# Designing a Binder for SecB: A Worked Example

The surface covered by this binder is a sheet of neighbouring strands, bordered by a loop and a short stretch of helix near the end of the target chain. It mixes greasy side chains with charged and polar ones, so a binder has to satisfy both. The target is SecB from Myroides odoratimimus, a chaperone that helps keep proteins unfolded for export; the sequence shown may be one domain of it. All structures and binding effects here are computed predictions, not laboratory measurements.

Target sequence: MEQKENKARLQFENFVVPEFYAQKIVDDSGFENIFDLEPRAVISRKEKQFHISIAIELVDLDSGIKINMLGIGVFSYDVGNEEELLSYMGLNGPAIVFPYLRSFISTYTANSGLNTVTIPTLNLSMFKQSIIENIIDLDNE

Starting binder sequence: RLEELKELRREYLSQLRVLFQMIPESDDSEESNMLFLQYDFVAQKELKVRKDIKKEEAKIAAAQ

This is the structural model for those sequences.
């Protein structure tokens, strides 16, 4: 990674799972299939970092499992172009974080005595506008 | 009413700035997870207040 690609313009630093809840569904009365993703970005321009948070709510009646999970990716960047930075937060960041969430869930369910649940590969560009519209910018009130 | 919401949003932003700075300084994974949880909680609050601000602004514009 010499020159680091003209400067390591986006670096993925860490992925954390601060919260994970899983429940076996024994009686499915009152449950419906749910698959909701709620991605969010928080940026500190002073620190040249942003976080991509993805909250997921999954209810899969076929597998009999309910999952709530929060995954957060930590990124540093070195670009001055706002359009590139918005693309990092709305596309590249989520595209990097999502496979970690997917792997976490598939591994958990595979080890839980249930059928393995793997969330599908998603076209994450469908979330881009929502992420960009709701960016929390710590340095621009 | 609108001004109260804007003040609340500024308070949440202030909390987020502090938490954002504390997370990389934590050298304990349990502490770091707790900081991330508090951080996410405050971020959710800021987003809700921002939506409420937009609703209040729309009400004021409609009353013109």
């Amino acid at each position: 990674m010499e020159q680091k690609e003209n400067k390591a313009r986006l670096q993925f630093e860490n992925f954390v799972v601060p919260e994970f809840y899983a429940q076996k569904i024994v009686d499915d009365s009152g449950f419906e299939n749910i698959f909701d993703l709620e991605p969010r970005a928080v940026i500190s321009r002073k620190e040249k970092q942003f976080h991509i948070s993805i909250a997921i709510e999954l209810v899969d009646l076929d597998s009999g499992i309910k999952i709530n999970m929060l995954g957060i990716g930590v990124f540093s960047y070195d670009v001055g172009n706002e359009e590139e930075l918005l693309s990092y937060m709305g596309l590249n960041g989520p595209a990097i974080v999502f496979p970690y969430l997917r792997s976490f869930i598939s591994t958990y369910t595979a080890n839980s005595g249930l059928n393995t649940v793997t969330i599908p590969t998603l076209n994450l560009s469908m979330f881009k506008q929502s992420i960009i519209e709701n960016i929390i910018d710590l340095d621009n009130e | 009413r609108l001004e109260e919401l804007k003040e609340l949003r500024r308070e949440y932003l202030s909390q987020l700035r502090v938490l954002f700075q504390m997370i990389p300084e934590s050298d304990d994974s349990e502490e770091s997870n707790m900081l991330f949880l508090q951080y996410d909680f405050v971020a959710q609050k800021e987003l809700k207040v921002r939506k409420d601000i937009k609703k209040e602004e729309a009400k004021i514009a409609a009353a013109q």

The binder is a 64-residue minibinder that meets the target with two helices. Each variant is built on the baseline, the best design so far. A variant with higher predicted affinity becomes the new baseline; otherwise its mutations are dropped.

## 1. F20W

The binder's F20, on helix 1, lies against the target's V42, S44, E47, Q49, H51 and L138. What does a larger aromatic ring do here?

Result: Predicted affinity is higher, and W20 enters the baseline. W20 keeps most of these contacts, adds the target's I43 and F50, and hydrogen-bonds to E47. The likely reason is that tryptophan offers more aromatic surface plus a polar group that phenylalanine lacks. As the only mutation, it accounts for the gain.

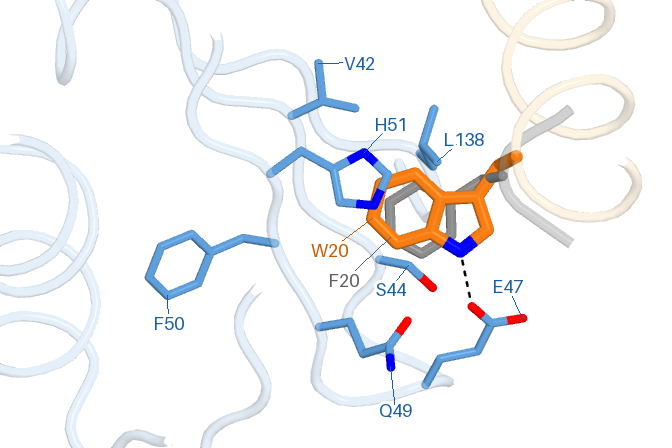
F20W, with the target's V42, S44, E47, Q49, F50, H51 and L138; the old side chain is gray, the new one orange and the target's residues blue. Here and below, any dashes link polar atoms that lie close in one sampled model; the discussion ignores those that don't recur across predictions.

## 2. Y39M and A43E

On helix 2, the binder's Y39 touches the target's V42 and H51 and hydrogen-bonds to H51. A43 reaches only the target's R40. What happens when both change?

Result: The variant has higher predicted affinity, so both mutations are kept. M39 merely grazes V42 and gives up the bond to H51, while E43 forms a salt bridge with R40 and also touches V42 and I136. The new charge pair probably outweighs what M39 loses, though the two mutations are not tested apart.

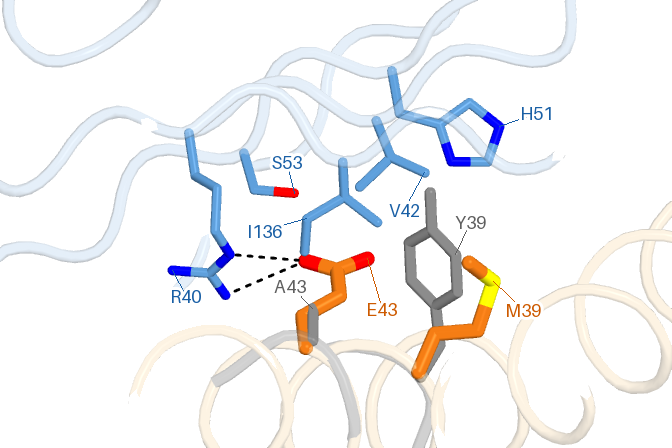
Y39M and A43E, with the target's R40, V42, H51, S53 and I136.

## 3. L13Y and R17E

The binder's L13 skims the target's loop at I136, D137, L138 and N140. R17 now forms salt bridges with the target's E47 and D139, hydrogen-bonds to S44 and rests on L138. Can this edge take a tyrosine and a reversed charge?

Result: Predicted affinity is lower, and the baseline stands. Y13 settles on L138, but E17 only brushes L138 and has lost its polar partners. A negative charge near the target's acidic E47 and D139 is a plausible cause.

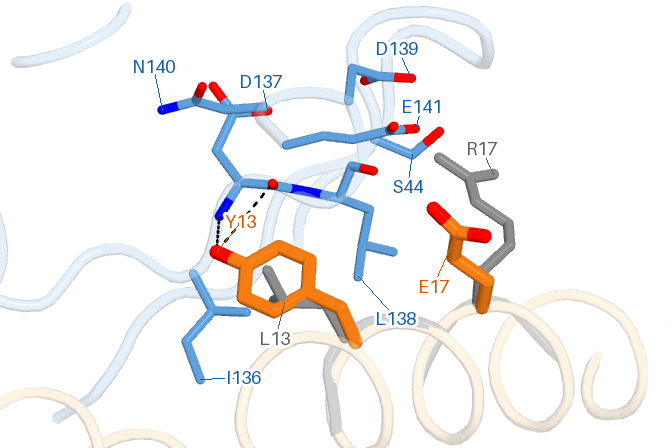
L13Y and R17E, with the target's S44, I136, D137, L138, D139, N140 and E141.

## 4. F36L, D40E and L47I

All three residues are on the binder's helix 2. F36 covers the target's V16, P18, H51, I72 and V74; D40 pairs with R40 and touches L70; L47 meets R40, N134 and I136. Do close relatives serve as well?

Result: They do not; the variant's predicted affinity is lower and the baseline is unchanged. L36 reaches only P18 and I72, and I47 loses N134. E40 keeps both of D40's contacts. The loss of aromatic surface at position 36 may matter most, but the three mutations cannot be separated.

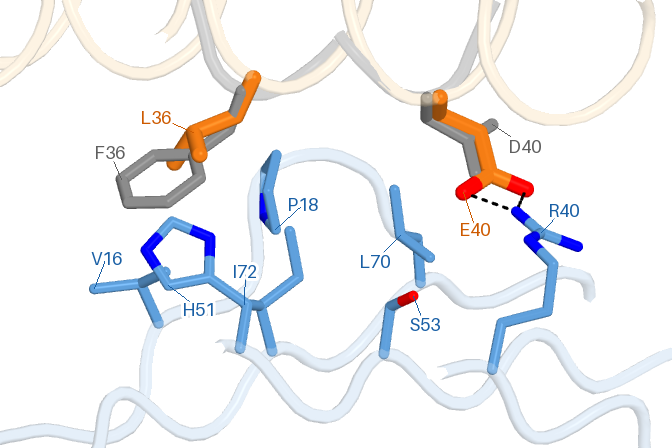
F36L and D40E, with the target's V16, P18, R40, H51, S53, L70 and I72.

## 5. F36M, E43I and L47A

F36 and L47 are tested again, with the same contacts as before. The binder's E43 brings its salt bridge to the target's R40 and its contacts with V42 and I136. What if all three change?

Result: Predicted affinity is far lower, so none of the three is kept. M36 retains V16, P18 and I72, and I43 still touches its old neighbours but cannot form a salt bridge. A47 barely reaches R40, and D40 loses its own salt bridge there. R50 gains a hydrogen bond to N134. Weaker charge pairing around R40 probably contributes.

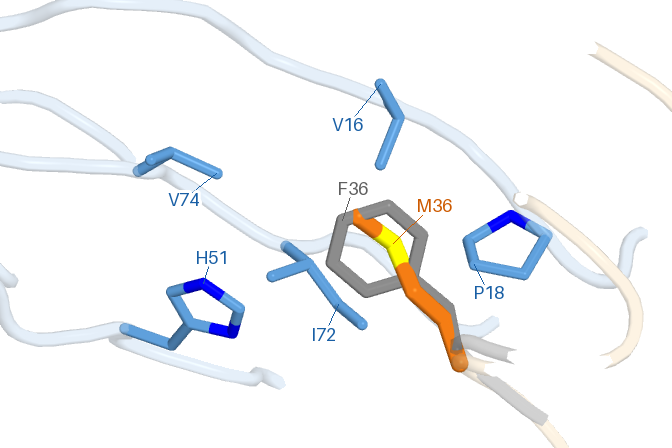
F36M, with the target's V16, P18, H51, I72 and V74.

## 6. R17K and F36N

R17 has its polar contacts with the target's S44, E47 and D139, and F36 its greasy patch. How does the design respond to a lysine at 17 and a small polar side chain at 36?

Result: The variant falls far lower in predicted affinity, and the baseline remains. The model gives no reliable placement for the binder, so there are no new contacts to interpret. Asparagine is a poor chemical match for a greasy patch, which may explain the drop, but R17K changes at the same time.

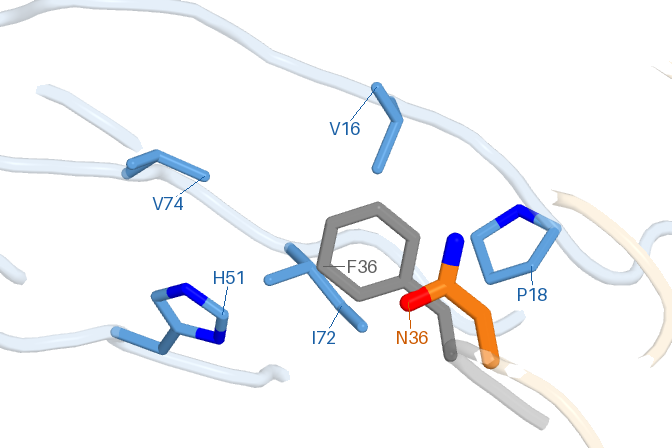
F36N, with the target's V16, P18, H51, I72 and V74.

## 7. L13H and P24R

L13 still only skims the target's end loop, and the binder's P24, on helix 1, has no lasting contact. Can polar side chains find partners at these two places?

Result: Predicted affinity is higher, and both mutations join the baseline. H13 hydrogen-bonds to the backbone of the target's D137. R24 forms a salt bridge with E47 and a hydrogen bond to Q49. Placing a positive charge beside acidic E47 is a likely source of the gain, with H13 possibly sharing in it.

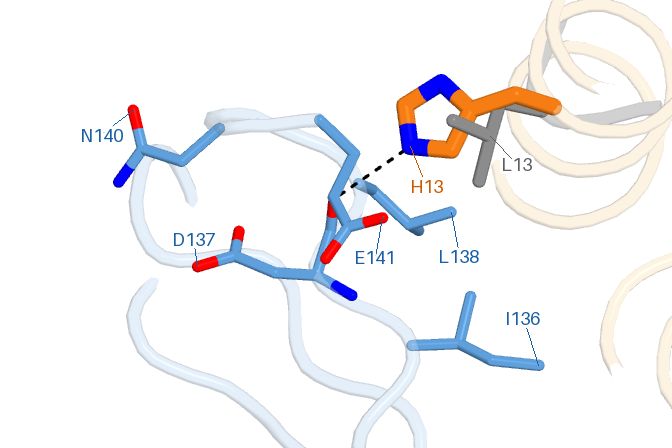
L13H, with the target's I136, D137, L138, N140 and E141.

## 8. R17K, F36H and E46F

In the current baseline, R17 rests on the target's L138 and hydrogen-bonds to its backbone. F36 keeps its greasy patch, and the binder's E46, on helix 2, just grazes I136. What does this trio do?

Result: This variant is predicted to bind with higher affinity and becomes the baseline. K17 stays on L138 without the hydrogen bond. H36 holds V16, P18 and I72 but leaves H51 and V74. F46 rests firmly on I136, and R10 now touches E141. Greasy contact between F46 and I136 probably helps, though credit cannot be divided.

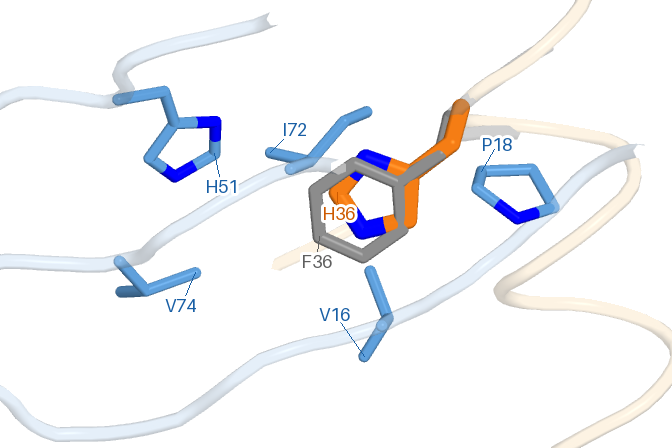
F36H, with the target's V16, P18, H51, I72 and V74.

## 9. W20Y and E43W

W20 covers the target's V42, S44, Q49, F50, H51 and L138 and hydrogen-bonds to E47. E43 pairs with R40 and touches V42 and I136. Can the aromatic ring shrink at 20 while a large one arrives at 43?

Result: Predicted affinity is far lower, and the baseline holds. Y20 loses V42 and F50, and its hydrogen bond goes to Q49 instead of E47. W43 touches more residues, adding A41 and S53, but has no salt bridge. R9 also loses its salt bridge with E141. The extra contact at 43 apparently does not replace the lost charge pairing.

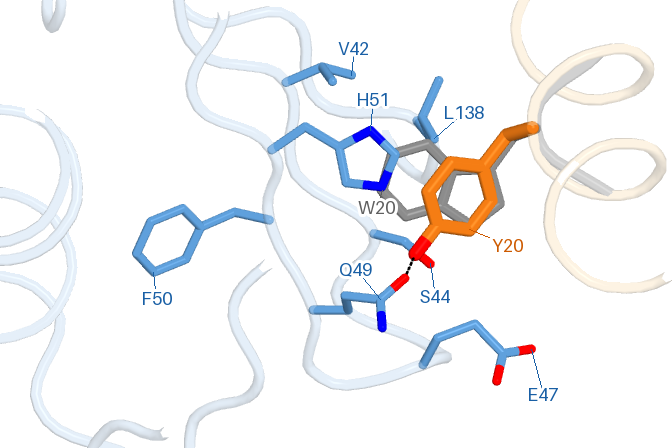
W20Y, with the target's V42, S44, E47, Q49, F50, H51 and L138.

## 10. K6R, N33Q and D40S

The binder's K6 has no steady contact, N33 touches the target's P18, and D40 pairs with R40 and rests on L70. How much does the interface depend on them?

Result: There is essentially no change in predicted affinity, so the baseline stays. R6 remains without a partner, Q33 skims V16, V17 and P18, and S40 trades the salt bridge for a hydrogen bond to R40. E43 still pairs with R40, which may cushion the change.

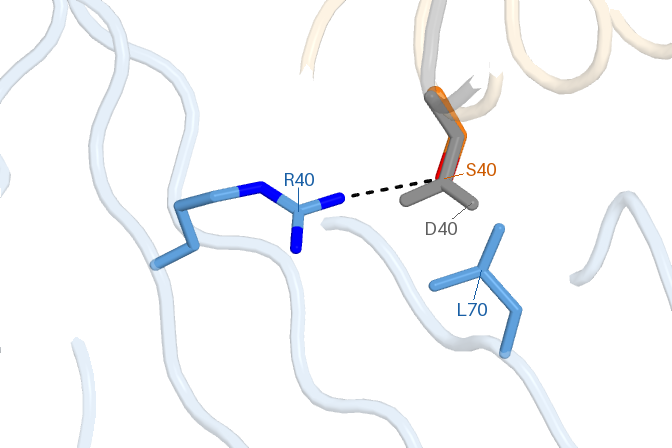
D40S, with the target's R40 and L70.

## 11. Q38E and K59R

Both binder residues are on helix 2, and neither has a steady contact with the target. Does altering them matter?

Result: Predicted affinity is about the same, and the baseline is retained. Neither E38 nor R59 finds a partner, which fits the flat outcome.

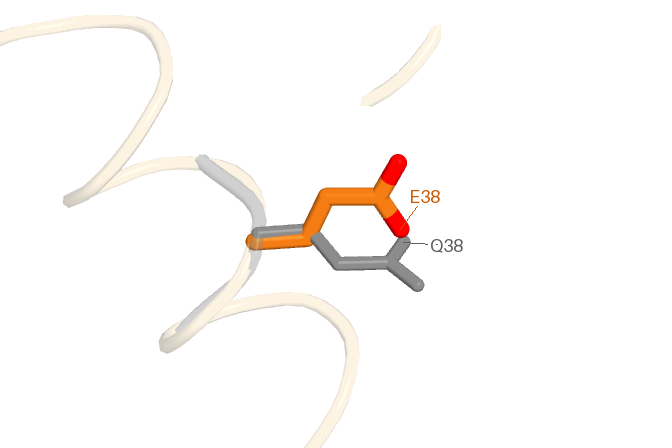
Q38E, with no target residue close enough to be drawn.

## 12. N33Q and D40S

These two mutations return without K6R. N33 starts on the target's P18, and D40 on R40 and L70. Does the smaller set behave differently?

Result: Again, predicted affinity hardly moves, and the baseline stays. Q33 remains on P18, S40 hydrogen-bonds to R40, and L37 loses its contact with P18. The pair looks tolerated, perhaps because S40 keeps a polar link to R40.

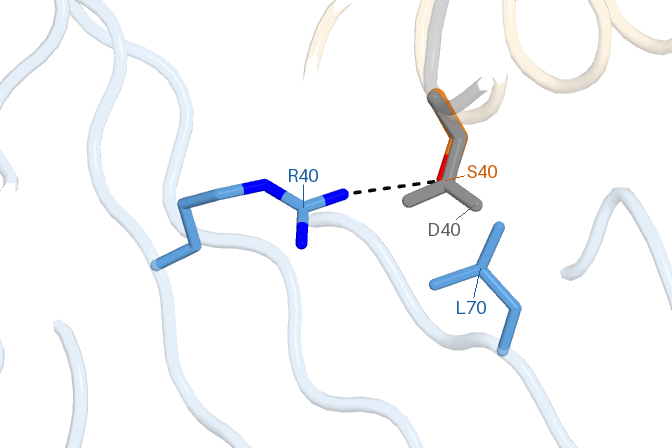
D40S, with the target's R40 and L70.

## 13. N33M and K51E

N33 touches the target's P18, while the binder's K51 touches nothing steadily. Is a greasier side chain at 33 worth having?

Result: The predicted affinity is level with the baseline, which is kept. M33 adds V16 to its contact with P18, and E51 stays clear of the target. The contacts do not explain why the added greasy contact brings no gain.

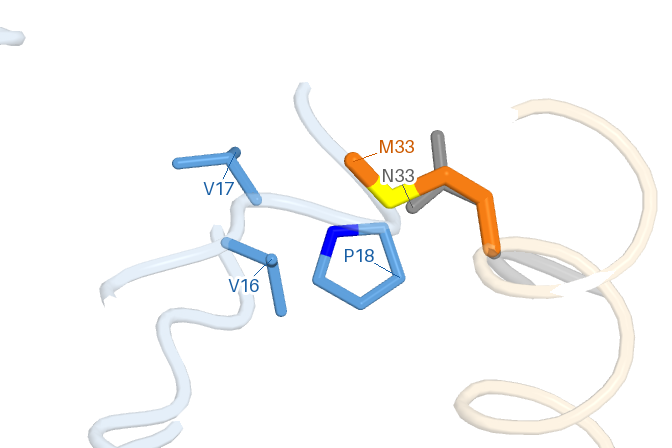
N33M, with the target's V16, V17 and P18.

## 14. E43I and L47I

E43 has its salt bridge to the target's R40, and L47 touches R40, N134 and I136. Can two isoleucines stand in?

Result: Predicted affinity is lower, and the baseline does not change. I43 keeps V42 and I136 but loses R40 altogether, while I47 loses N134. An uncharged side chain cannot pair with R40, the likeliest reason, although L47I may add to the loss.

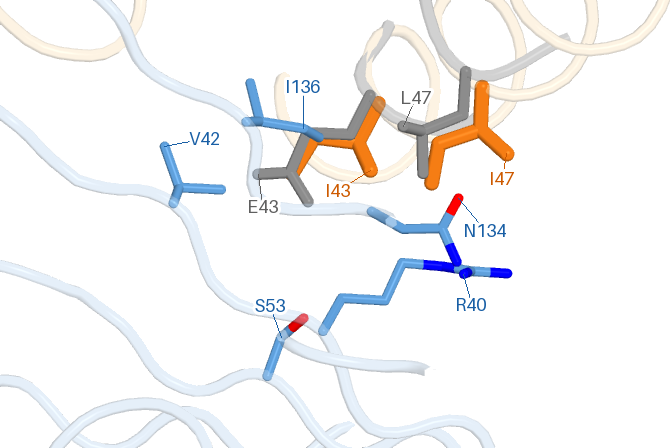
E43I and L47I, with the target's R40, V42, S53, N134 and I136.

## 15. M39I and D40Q

M39 lightly touches the target's V42 and L138; D40 pairs with R40 and rests on L70. What follows from a branched side chain at 39 and a neutral one at 40?

Result: The variant has far lower predicted affinity and is set aside. I39 has no steady contact, and Q40 keeps L70 but not R40. W20 also loses S44, Q49 and its hydrogen bond to E47. Losing a charge near R40 may contribute, but the contacts do not show why W20 is disturbed.

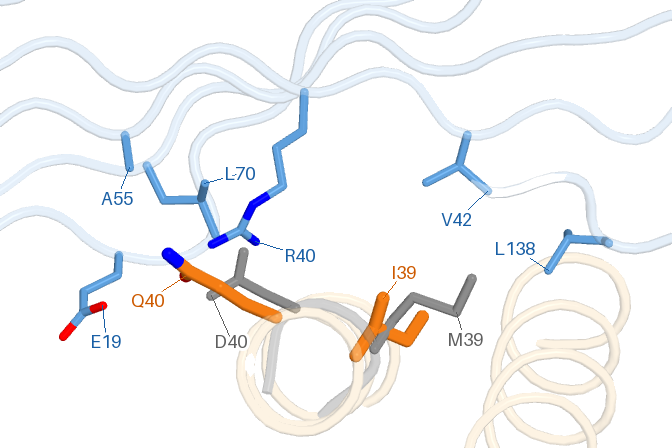
M39I and D40Q, with the target's E19, R40, V42, A55, L70 and L138.

## 16. E43D

E43 is tested alone, with its salt bridge to the target's R40 and its contacts with V42 and I136. Is the negative charge enough if the side chain is shorter?

Result: Predicted affinity is lower, and the baseline stands. D43 touches only I136, and R10 loses E141, while L16 gains I136. Aspartate has the same charge as glutamate but is shorter, so it probably fails to reach R40.

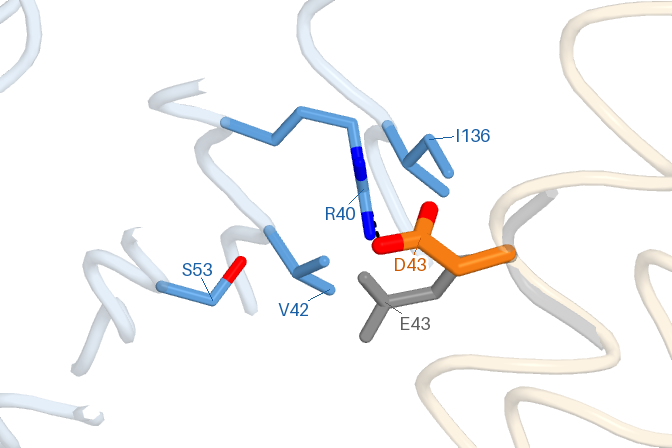
E43D, with the target's R40, V42, S53 and I136.

## The best design

The best design overall is the variant from trial 8. It carries L13H, R17K, F20W, P24R, F36H, Y39M, A43E and E46F, and its predicted affinity is far higher than that of the starting binder.

Best binder sequence: RLEELKELRREYHSQLKVLWQMIRESDDSEESNMLHLQMDFVEQKFLKVRKDIKKEEAKIAAAQ

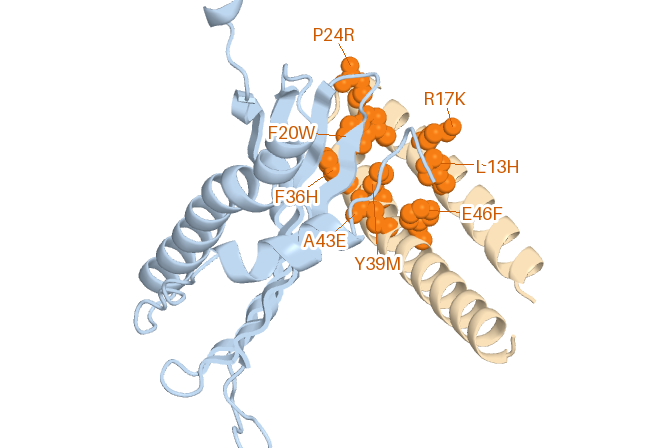
The whole complex, target pale blue and binder pale orange, with the side chains that differ from the start as orange spheres.

## What this target wants from a binder

The predictions favor a large aromatic at binder position 20, where tryptophan covers the target's V42, F50, H51 and L138 and bonds to E47. F20W is tested alone, so this lesson is firm within the model; tyrosine's poor showing comes alongside E43W.

Position 43 wants glutamate, long enough and negative enough to pair with the target's R40. Aspartate does worse on its own, and isoleucine and tryptophan do worse in combinations. Position 40 is more forgiving: serine is tolerated, while glutamine appears only in a much weaker pair.

At position 36, facing V16, P18 and I72, the predictions favor an aromatic ring, either phenylalanine or histidine. Leucine, methionine and asparagine all appear in weaker variants, never alone. Leucine is the safest choice at 47, and phenylalanine at 46 suits I136, again with shared credit.

Near acidic E47, a positive side chain at 24 looks useful, and glutamate at 17 looks unwise. Histidine at 13 can bond to the loop's backbone. Positions 6, 38, 51 and 59 make no steady contact, and changes there, like those at 33, bring no predicted gain. Above all, avoid giving up the charge pairing with R40 for greasy bulk.